# Shaping a minibinder against a C6 domain protein

The target is a C6 domain-containing protein from the Onchocercidae, a family of parasitic roundworms. The sequence used here may represent just one domain.

Target sequence: MNAKIILIFTSTCIISLDACGPFTPKHTACQMCKPFETNLIRRNSSFVFVEKITVSYGMNNDKCKFAVLQCSNPAAKDILIEWYDQSGTGVGITGVITYTLKVIALITCDYNSQWILTENDQTEIIQSATCEYIQ

The binding site spans several strands and neighboring loops, and the starting binder was a helical protein of 87 residues.

Starting binder: NEFLDRLVELMKKGSRDAMYAAGDILIASPDKELAADFVKQVKEVFENTKSPSIKKLIKFLARILQINVFDSKDDEFNEVVESILNA

Folding the sequences together gives this model.
């Protein structure tokens, strides 16, 4: 058997070995997101109330960490989750659907170990969230 | 009103604190002309902003005002608030 023939055939495959199929980083960064911060932010307001967010973690088919955030209150006439970036700036709102008592959101851990919100074809890097409602 | 006009300008930039401050003023002092003028300005911001987050915040403000501004049925205020909520 001629080693050059085998090497030529395997060289085509070897050039692709590190990316010989769809490139999937071996890096476990998308599993390393810290637990998501659900800070209670008290507003100086007599008409907006804060509710606790329930966080449930899982792994998706790409073996990346995700979190489902839920917030509900039976007294709520409207309820939302506000998302904040690293500087504490509000970067997104989930909810504000009239007559709902509950809001649910999905966030995913990316390959930079950052929590990502994807809604309405937009993505945001998020650090924390609050749940707020009116009654 | 000078304070409310300033708060509307800050709301155009997404200031949630300005939005809640405006809500507090209108709830504490339910001047019908002031409330009607304010919600017209807020509706203009709602229609002109390209930010989905600012649109959602304005809907939340409209709901706060609908719930907490009493005795304003069947006027321009209610009509504008409903148009924001239903958009």
């Amino acid at each position: 058997m001629n080693a050059k023939i085998i090497l030529i055939f395997t060289s085509t495959c070897i050039i692709s070995l590190d990316a010989c199929g769809p490139f999937t980083p071996k890096h476990t960064a998308c599993q390393m997101c810290k637990p998501f911060e659900t800070n209670l932010i008290r507003r100086n307001s007599s008409f907006v109330f804060v509710e606790k967010i329930t966080v449930s973690y899982g792994m998706n088919n790409d073996k990346c960490k995700f979190a489902v955030l839920q917030c509900s209150n039976p007294a709520a006439k409207d309820i939302l989750i506000e998302w904040y970036d690293q500087s504490g700036t509000g970067v997104g709102i989930t909810g504000v659907i009239t007559y709902t008592l509950k809001v649910i959101a999905l966030i995913t851990c990316d390959y930079n170990s950052q929590w990502i919100l994807t809604e309405n074809d937009q993505t945001e890097i998020i650090q924390s969230a609050t749940c707020e409602y009116i009654q | 009103n000078e304070f409310l006009d300033r708060l509307v300008e800050l709301m155009k930039k997404g200031s949630r604190d300005a939005m809640y401050a405006a809500g507090d003023i209108l709830i504490a002092s339910p001047d019908k002309e002031l409330a009607a003028d304010f919600v017209k300005q807020v509706k203009e911001v709602f229609e002109n902003t390209k930010s989905p987050s600012i649109k959602k915040l304005i809907k939340f403000l409209a709901r706060i005002l609908q719930i907490n501004v009493f005795d304003s049925k069947d006027d321009e205020f209610n009509e504008v608030v409903e148009s924001i909520l239903n958009a």

On the target, Leu80, Ile93, Val96, Tyr133 and Ile134 form a largely hydrophobic surface, accompanied by a loop bearing Phe47 and a charged patch of Arg43, Glu82 and Glu132. The binder's helix 2 faced the loop and the charges, while helix 4 lay along the strands.

All structures and binding outcomes here are computer predictions, with nothing measured in a lab. Each design was made by mutating the parent, the best binder up to that point.

## The Phe47 loop and the strand surface

D24S, on helix 2, gave a predicted loss. Asp24 had rested against the target's Phe47, and with serine there the binder could not be placed reliably. The shorter side chain may have offered the loop too little support.

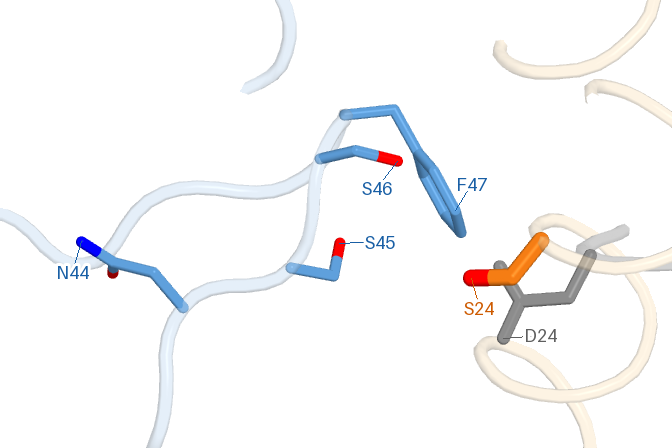
D24S beside the target's Ser45, Ser46 and Phe47, with the old side chain in gray, the new one in orange and target residues in blue. Each close-up shows one of several predicted models, with close polar atoms joined by dashes; the text follows the consensus of the predictions, so the two can differ.

On helix 4, F60L was expected to hurt. Phe60 had touched the target's Asp78, Leu80, Val96, Tyr133 and Ile134. The mutant's position was uncertain, but leucine, although hydrophobic, probably could not cover as much surface as the ring.

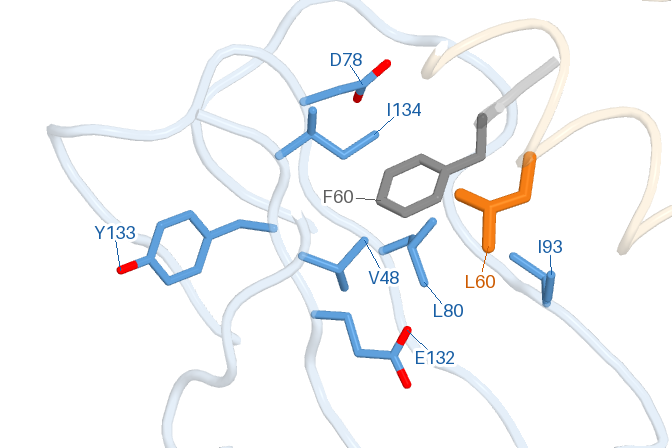
F60L among the target's Asp78, Leu80, Tyr133 and Ile134.

## The rim of the site

D17V left predicted binding about the same, and the parent was kept. Asp17 had formed a salt bridge with the target's Arg43, whereas valine found no lasting partner. New contacts elsewhere, including binder Tyr20 against target Ser45, may have compensated.

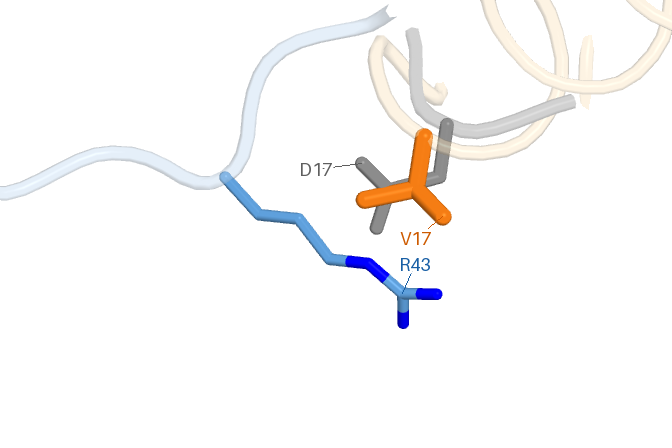
D17V near the target's Arg43.

G23V+N68W was computed to be unfavorable. Both original residues had only grazed the target's Phe47, and the mutant gave no dependable complex. Added bulk might have crowded the loop, though neither mutation can be singled out.

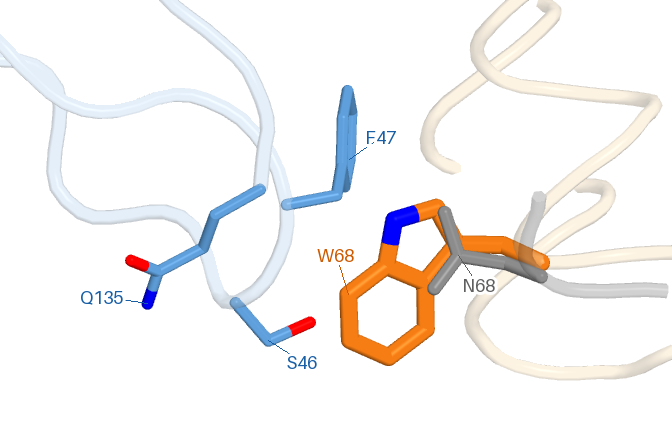
N68W beside the target's Ser46, Phe47 and Gln135.

With R63Y, the modelled interaction got weaker. Arg63 had lain against the target's Tyr99 and Ile134. A rigid ring may fit there less well than arginine's flexible chain, but there was no trustworthy structure to check.

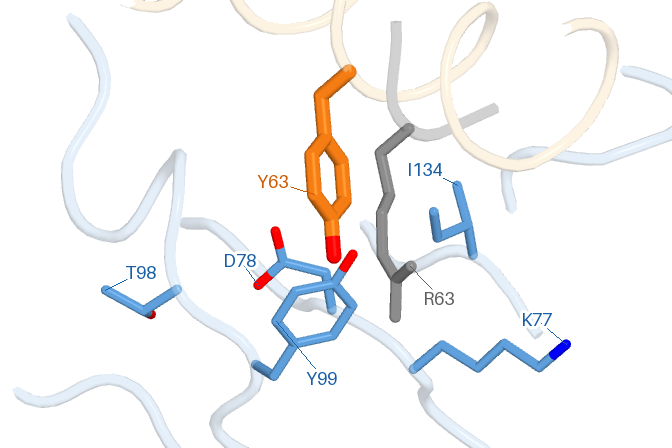
R63Y near the target's Lys77, Tyr99 and Ile134.

N68S was predicted to diminish binding. Asn68 had merely brushed the target's Phe47, and the serine design had no well-defined placement, so the contacts do not explain the loss.

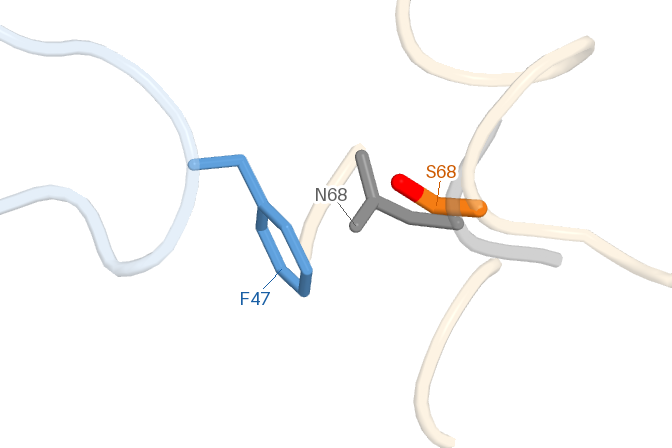
N68S beside the target's Phe47.

## Where helix 4 meets the target's Ile134

I64V was computed to be roughly neutral and was not kept. Valine, one carbon smaller than isoleucine, preserved the contacts with the target's Phe47 and Ile134, while binder Arg63 picked up target Ile97.

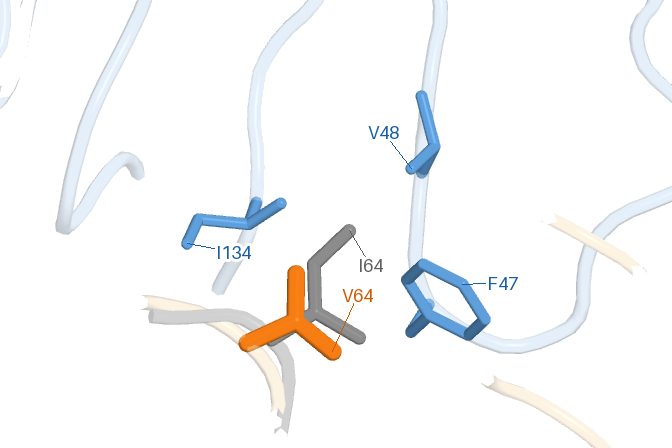
I64V among the target's Phe47, Val48 and Ile134.

I67L made little predicted difference, so the starting binder remained the parent. Leucine met the target's Lys77 and Ile134 as isoleucine had. The salt bridge from binder Asp17 to target Arg43 disappeared, again suggesting that it was dispensable.

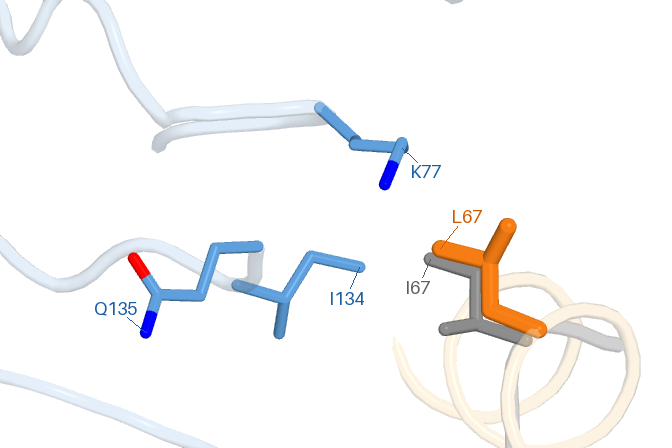
I67L near the target's Lys77, Ile134 and Gln135.

I64A brought a large predicted gain and became the new parent. Alanine still reached the target's Phe47 and Ile134, while binder Tyr20 traded target Arg43 for Ser45. A lone methyl group may have let the helix settle more comfortably, and alanine also favors helices more than the beta-branched isoleucine and valine do. Either effect could explain why trimming only to valine did little.

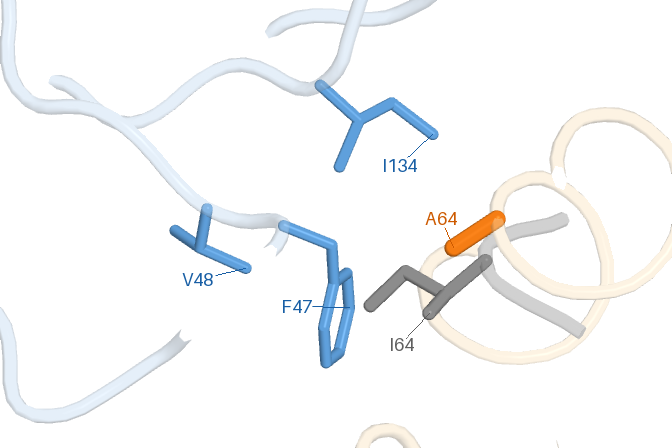
I64A among the target's Phe47, Val48 and Ile134.

## Across the strands

On the Ala64 parent, F60E produced a large predicted loss. Phe60, now also touching the target's Val48, gave way to a charged side chain, and no reliable complex emerged. Glutamate would probably be costly to bury among hydrophobic residues, especially beside the target's negative Asp78.

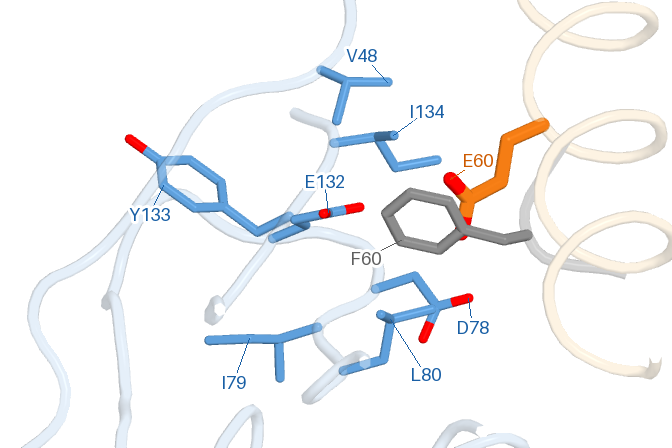
F60E among the target's Val48, Asp78, Leu80 and Ile134.

K56Y was expected to hurt considerably. Lys56 had lain against the target's Ile93 and Val96 and hydrogen-bonded to the Ile93 backbone. Tyrosine still touched Ile93 but made no such bond, and binder Phe60 lost target Val96. Lysine seems suited to this spot because its flexible stem can pack while its tip reaches the backbone.

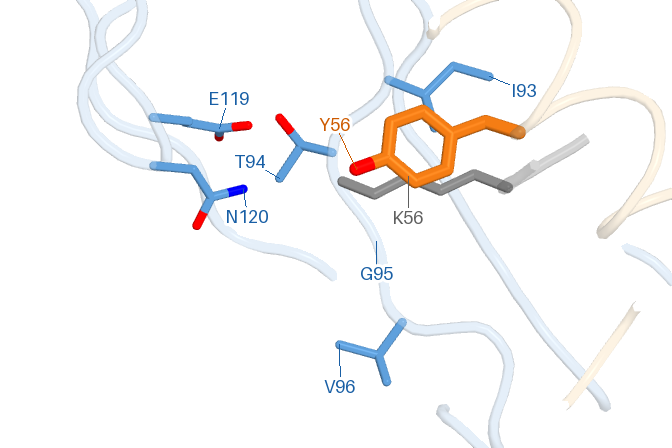
K56Y beside the target's Ile93, Gly95 and Val96.

The modelled interaction became much weaker with Y20H+F60Y, and the binder's placement was uncertain. Tyr20 had contacted the target's Ser45, Phe47 and Val48 and hydrogen-bonded to its Glu132. Histidine may have been too short for that job, or the new hydroxyl at position 60 may have been awkward to bury. The pair cannot separate these explanations.

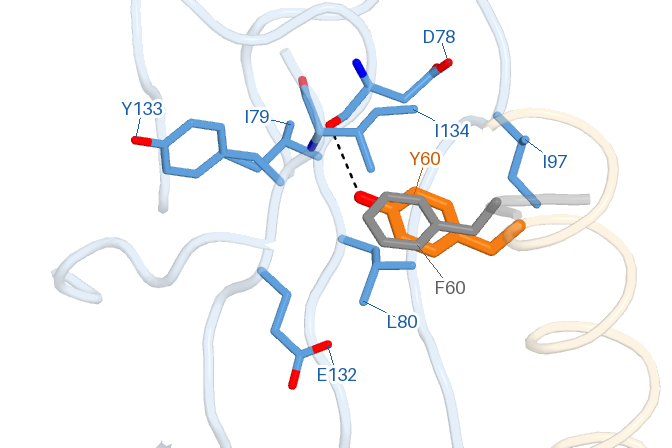
F60Y among the target's Asp78, Leu80, Tyr133 and Ile134.

F60M was computed to be unfavorable. Methionine kept the target's Val48, Tyr133 and Ile134 and added Glu132, but gave up Asp78, Leu80 and Val96. The binder shifted, losing the hydrogen bonds made by its Tyr20 and Lys56. This suggests that the ring helped position both helices.

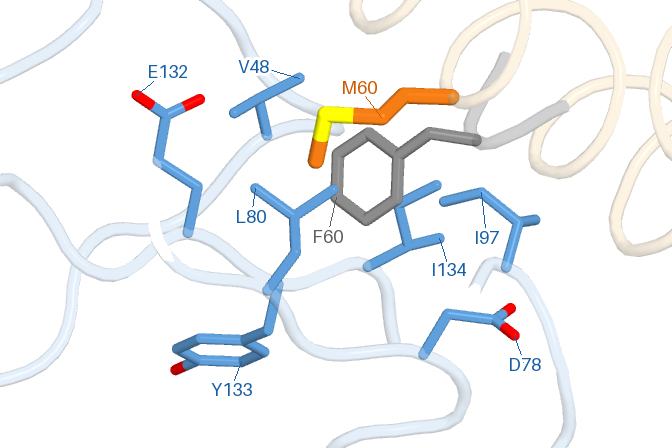
F60M among the target's Val48, Leu80, Glu132 and Ile134.

R63Y, this time on the Ala64 parent, was predicted to diminish binding sharply. Tyrosine retained the target's Tyr99 and Ile134 and added Lys77, Asp78 and Ile97. Elsewhere, however, binder Arg16 lost its salt bridge to target Glu132, and binder Tyr20 left target Ser45. The extra local contacts may have come at the expense of the overall fit.

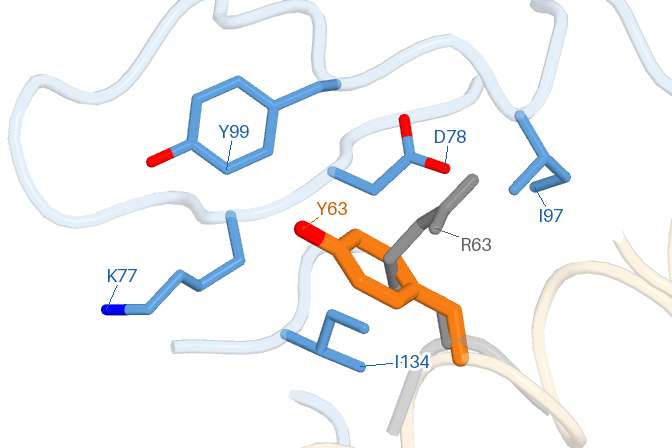
R63Y among the target's Lys77, Asp78, Ile97, Tyr99 and Ile134.

## The charged patch and the Ile93 strand

R16T+F60N led to a large predicted loss, with no convincing bound arrangement. Arg16 had formed salt bridges with the target's Glu82 and Glu132, which threonine cannot make, and asparagine put a small polar group in place of the hydrophobic ring. The other designs at position 60 make F60N a plausible cause, though it was not tested alone.

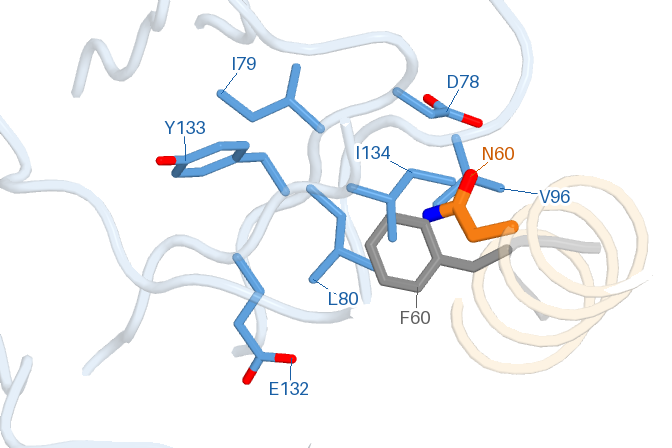
F60N, overlaid on the parent's pose, among the target's Asp78, Leu80, Val96 and Ile134.

Y20N+K56W was computed to be strongly unfavorable. Of Tyr20's target partners, asparagine kept only Ser45. Tryptophan spread over the target's Leu80, Glu82, Ile93 and Glu132 and hydrogen-bonded to Glu82, but lacked lysine's bond to the Ile93 backbone. Its broader footprint apparently could not replace what the two original residues had supplied.

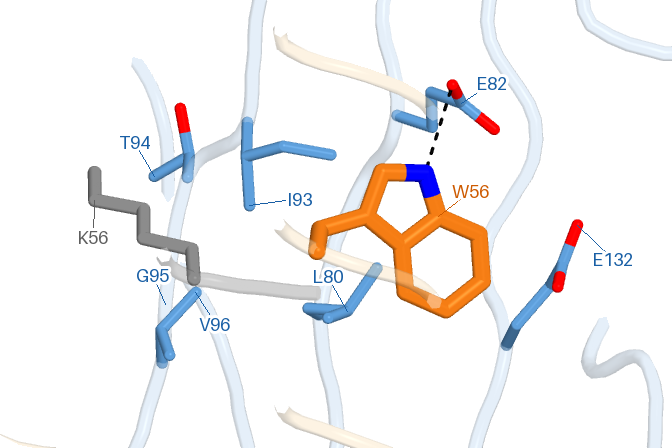
K56W beside the target's Leu80, Glu82, Ile93 and Glu132.

R16S was predicted to boost binding and joined I64A in the parent. Serine exchanged the salt bridges for hydrogen bonds to the target's Arg42 and Glu82. Meanwhile, binder Ser53 settled against target Gly92 and Ile93 and bonded to the Ile93 backbone. Because the patch holds arginines as well as glutamates, a small, neutral polar residue may suit it better than a long positive one.

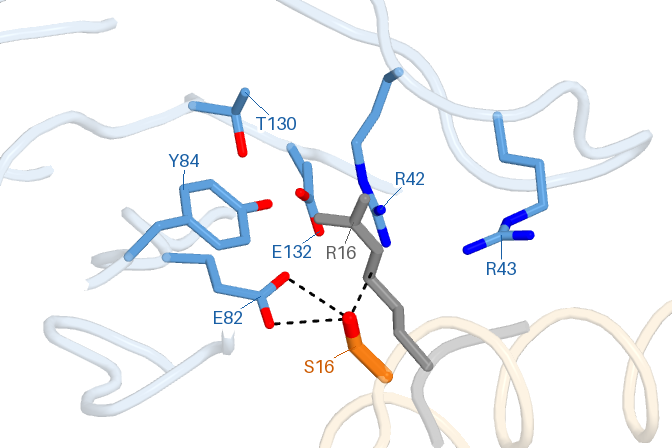
R16S near the target's Arg42, Arg43, Glu82 and Glu132.

S16K+K56V made the modelled interaction far weaker. Lys16 formed a salt bridge with the target's Glu82 but brought positive charge close to its Arg43. Val56 touched the target's Leu80 and Ile93 without the backbone hydrogen bond, and binder Ser53 left that Ile93 strand for Glu82. Repulsion and the missing bonds could both have contributed.

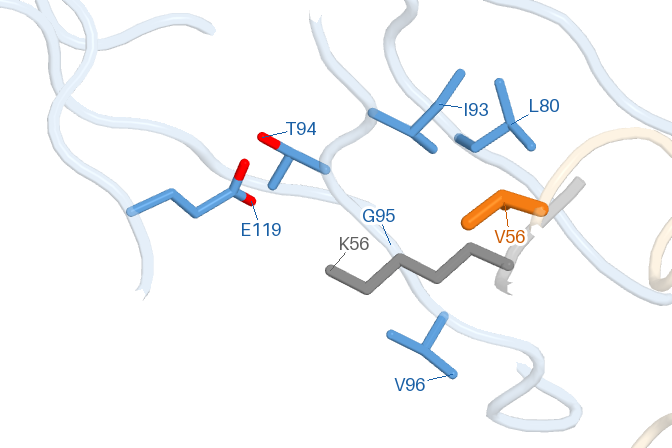
K56V beside the target's Leu80, Ile93 and Val96.

## Where helix 4 meets the target's Phe47

L61V+N68L gave a predicted gain, and both mutations were kept. Leu61 had only skimmed the target's Phe47, whereas valine packed against it. Leu68 remained at the fringe of that ring, as asparagine had, and binder Ser16 gained a hydrogen bond to target Arg43. Closer packing at position 61 or leucine's preference for helices at 68 might account for the gain, but neither was isolated.

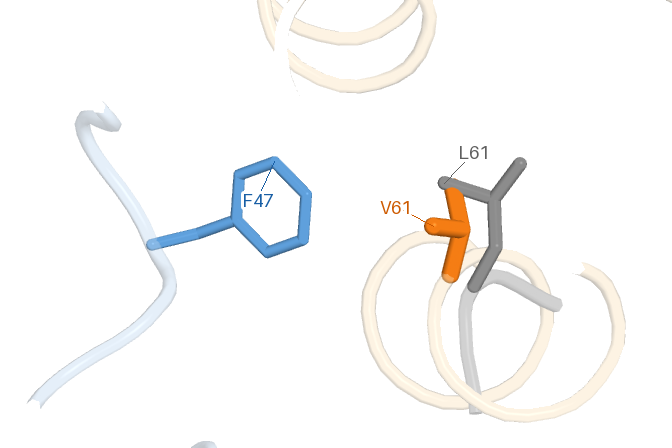
L61V beside the target's Phe47.

## The interface as a whole

The best design overall carried R16S+L61V+I64A+N68L. It showed a large predicted gain over the starting binder, and its interface was modelled with confidence.

Final binder: NEFLDRLVELMKKGSSDAMYAAGDILIASPDKELAADFVKQVKEVFENTKSPSIKKLIKFVARALQILVFDSKDDEFNEVVESILNA

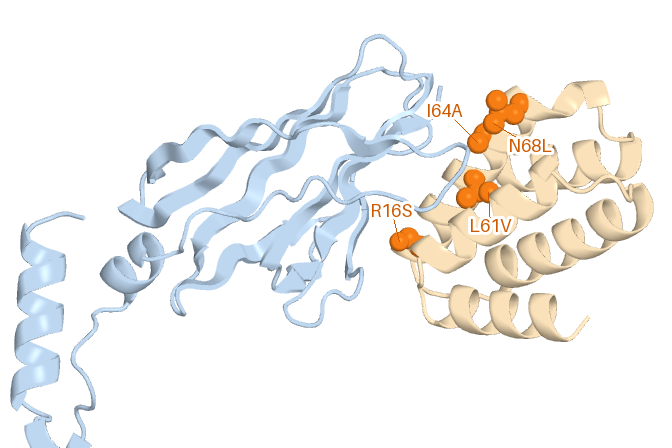
The final complex, with the target in pale blue, the binder in pale orange and side chains that differ from the start as orange spheres.

On helix 4, the predictions favor phenylalanine at position 60, covering the target's hydrophobic strand surface. Leucine, methionine and glutamate each fell short there. They also favor lysine at 56 to reach the target's Ile93 backbone, arginine at 63 against its Tyr99 and Ile134, and a small alanine at 64 between its Phe47 and Ile134. Binder Val61 and Leu68 were favored as a pair, while position 67 accepted either isoleucine or leucine.

On helix 2, the preferred design used a small, neutral serine at 16 for the mixed charges. It kept Tyr20 to link the target's Phe47 loop with Glu132, although that tyrosine was only ever replaced alongside another mutation. It also kept Asp24, which in the final model hydrogen-bonded to the target's Ser46. The salt bridge from binder Asp17 appeared optional.

The predictions argue against shrinking or charging position 60, placing tyrosine at 56 or 63, and putting serine at 24 or 68. Extra bulk and extra contacts were no guarantee of stronger predicted binding. This target appears to prefer an aromatic anchor, well-placed hydrogen bonds and compact side chains where helix 4 packs against its Phe47.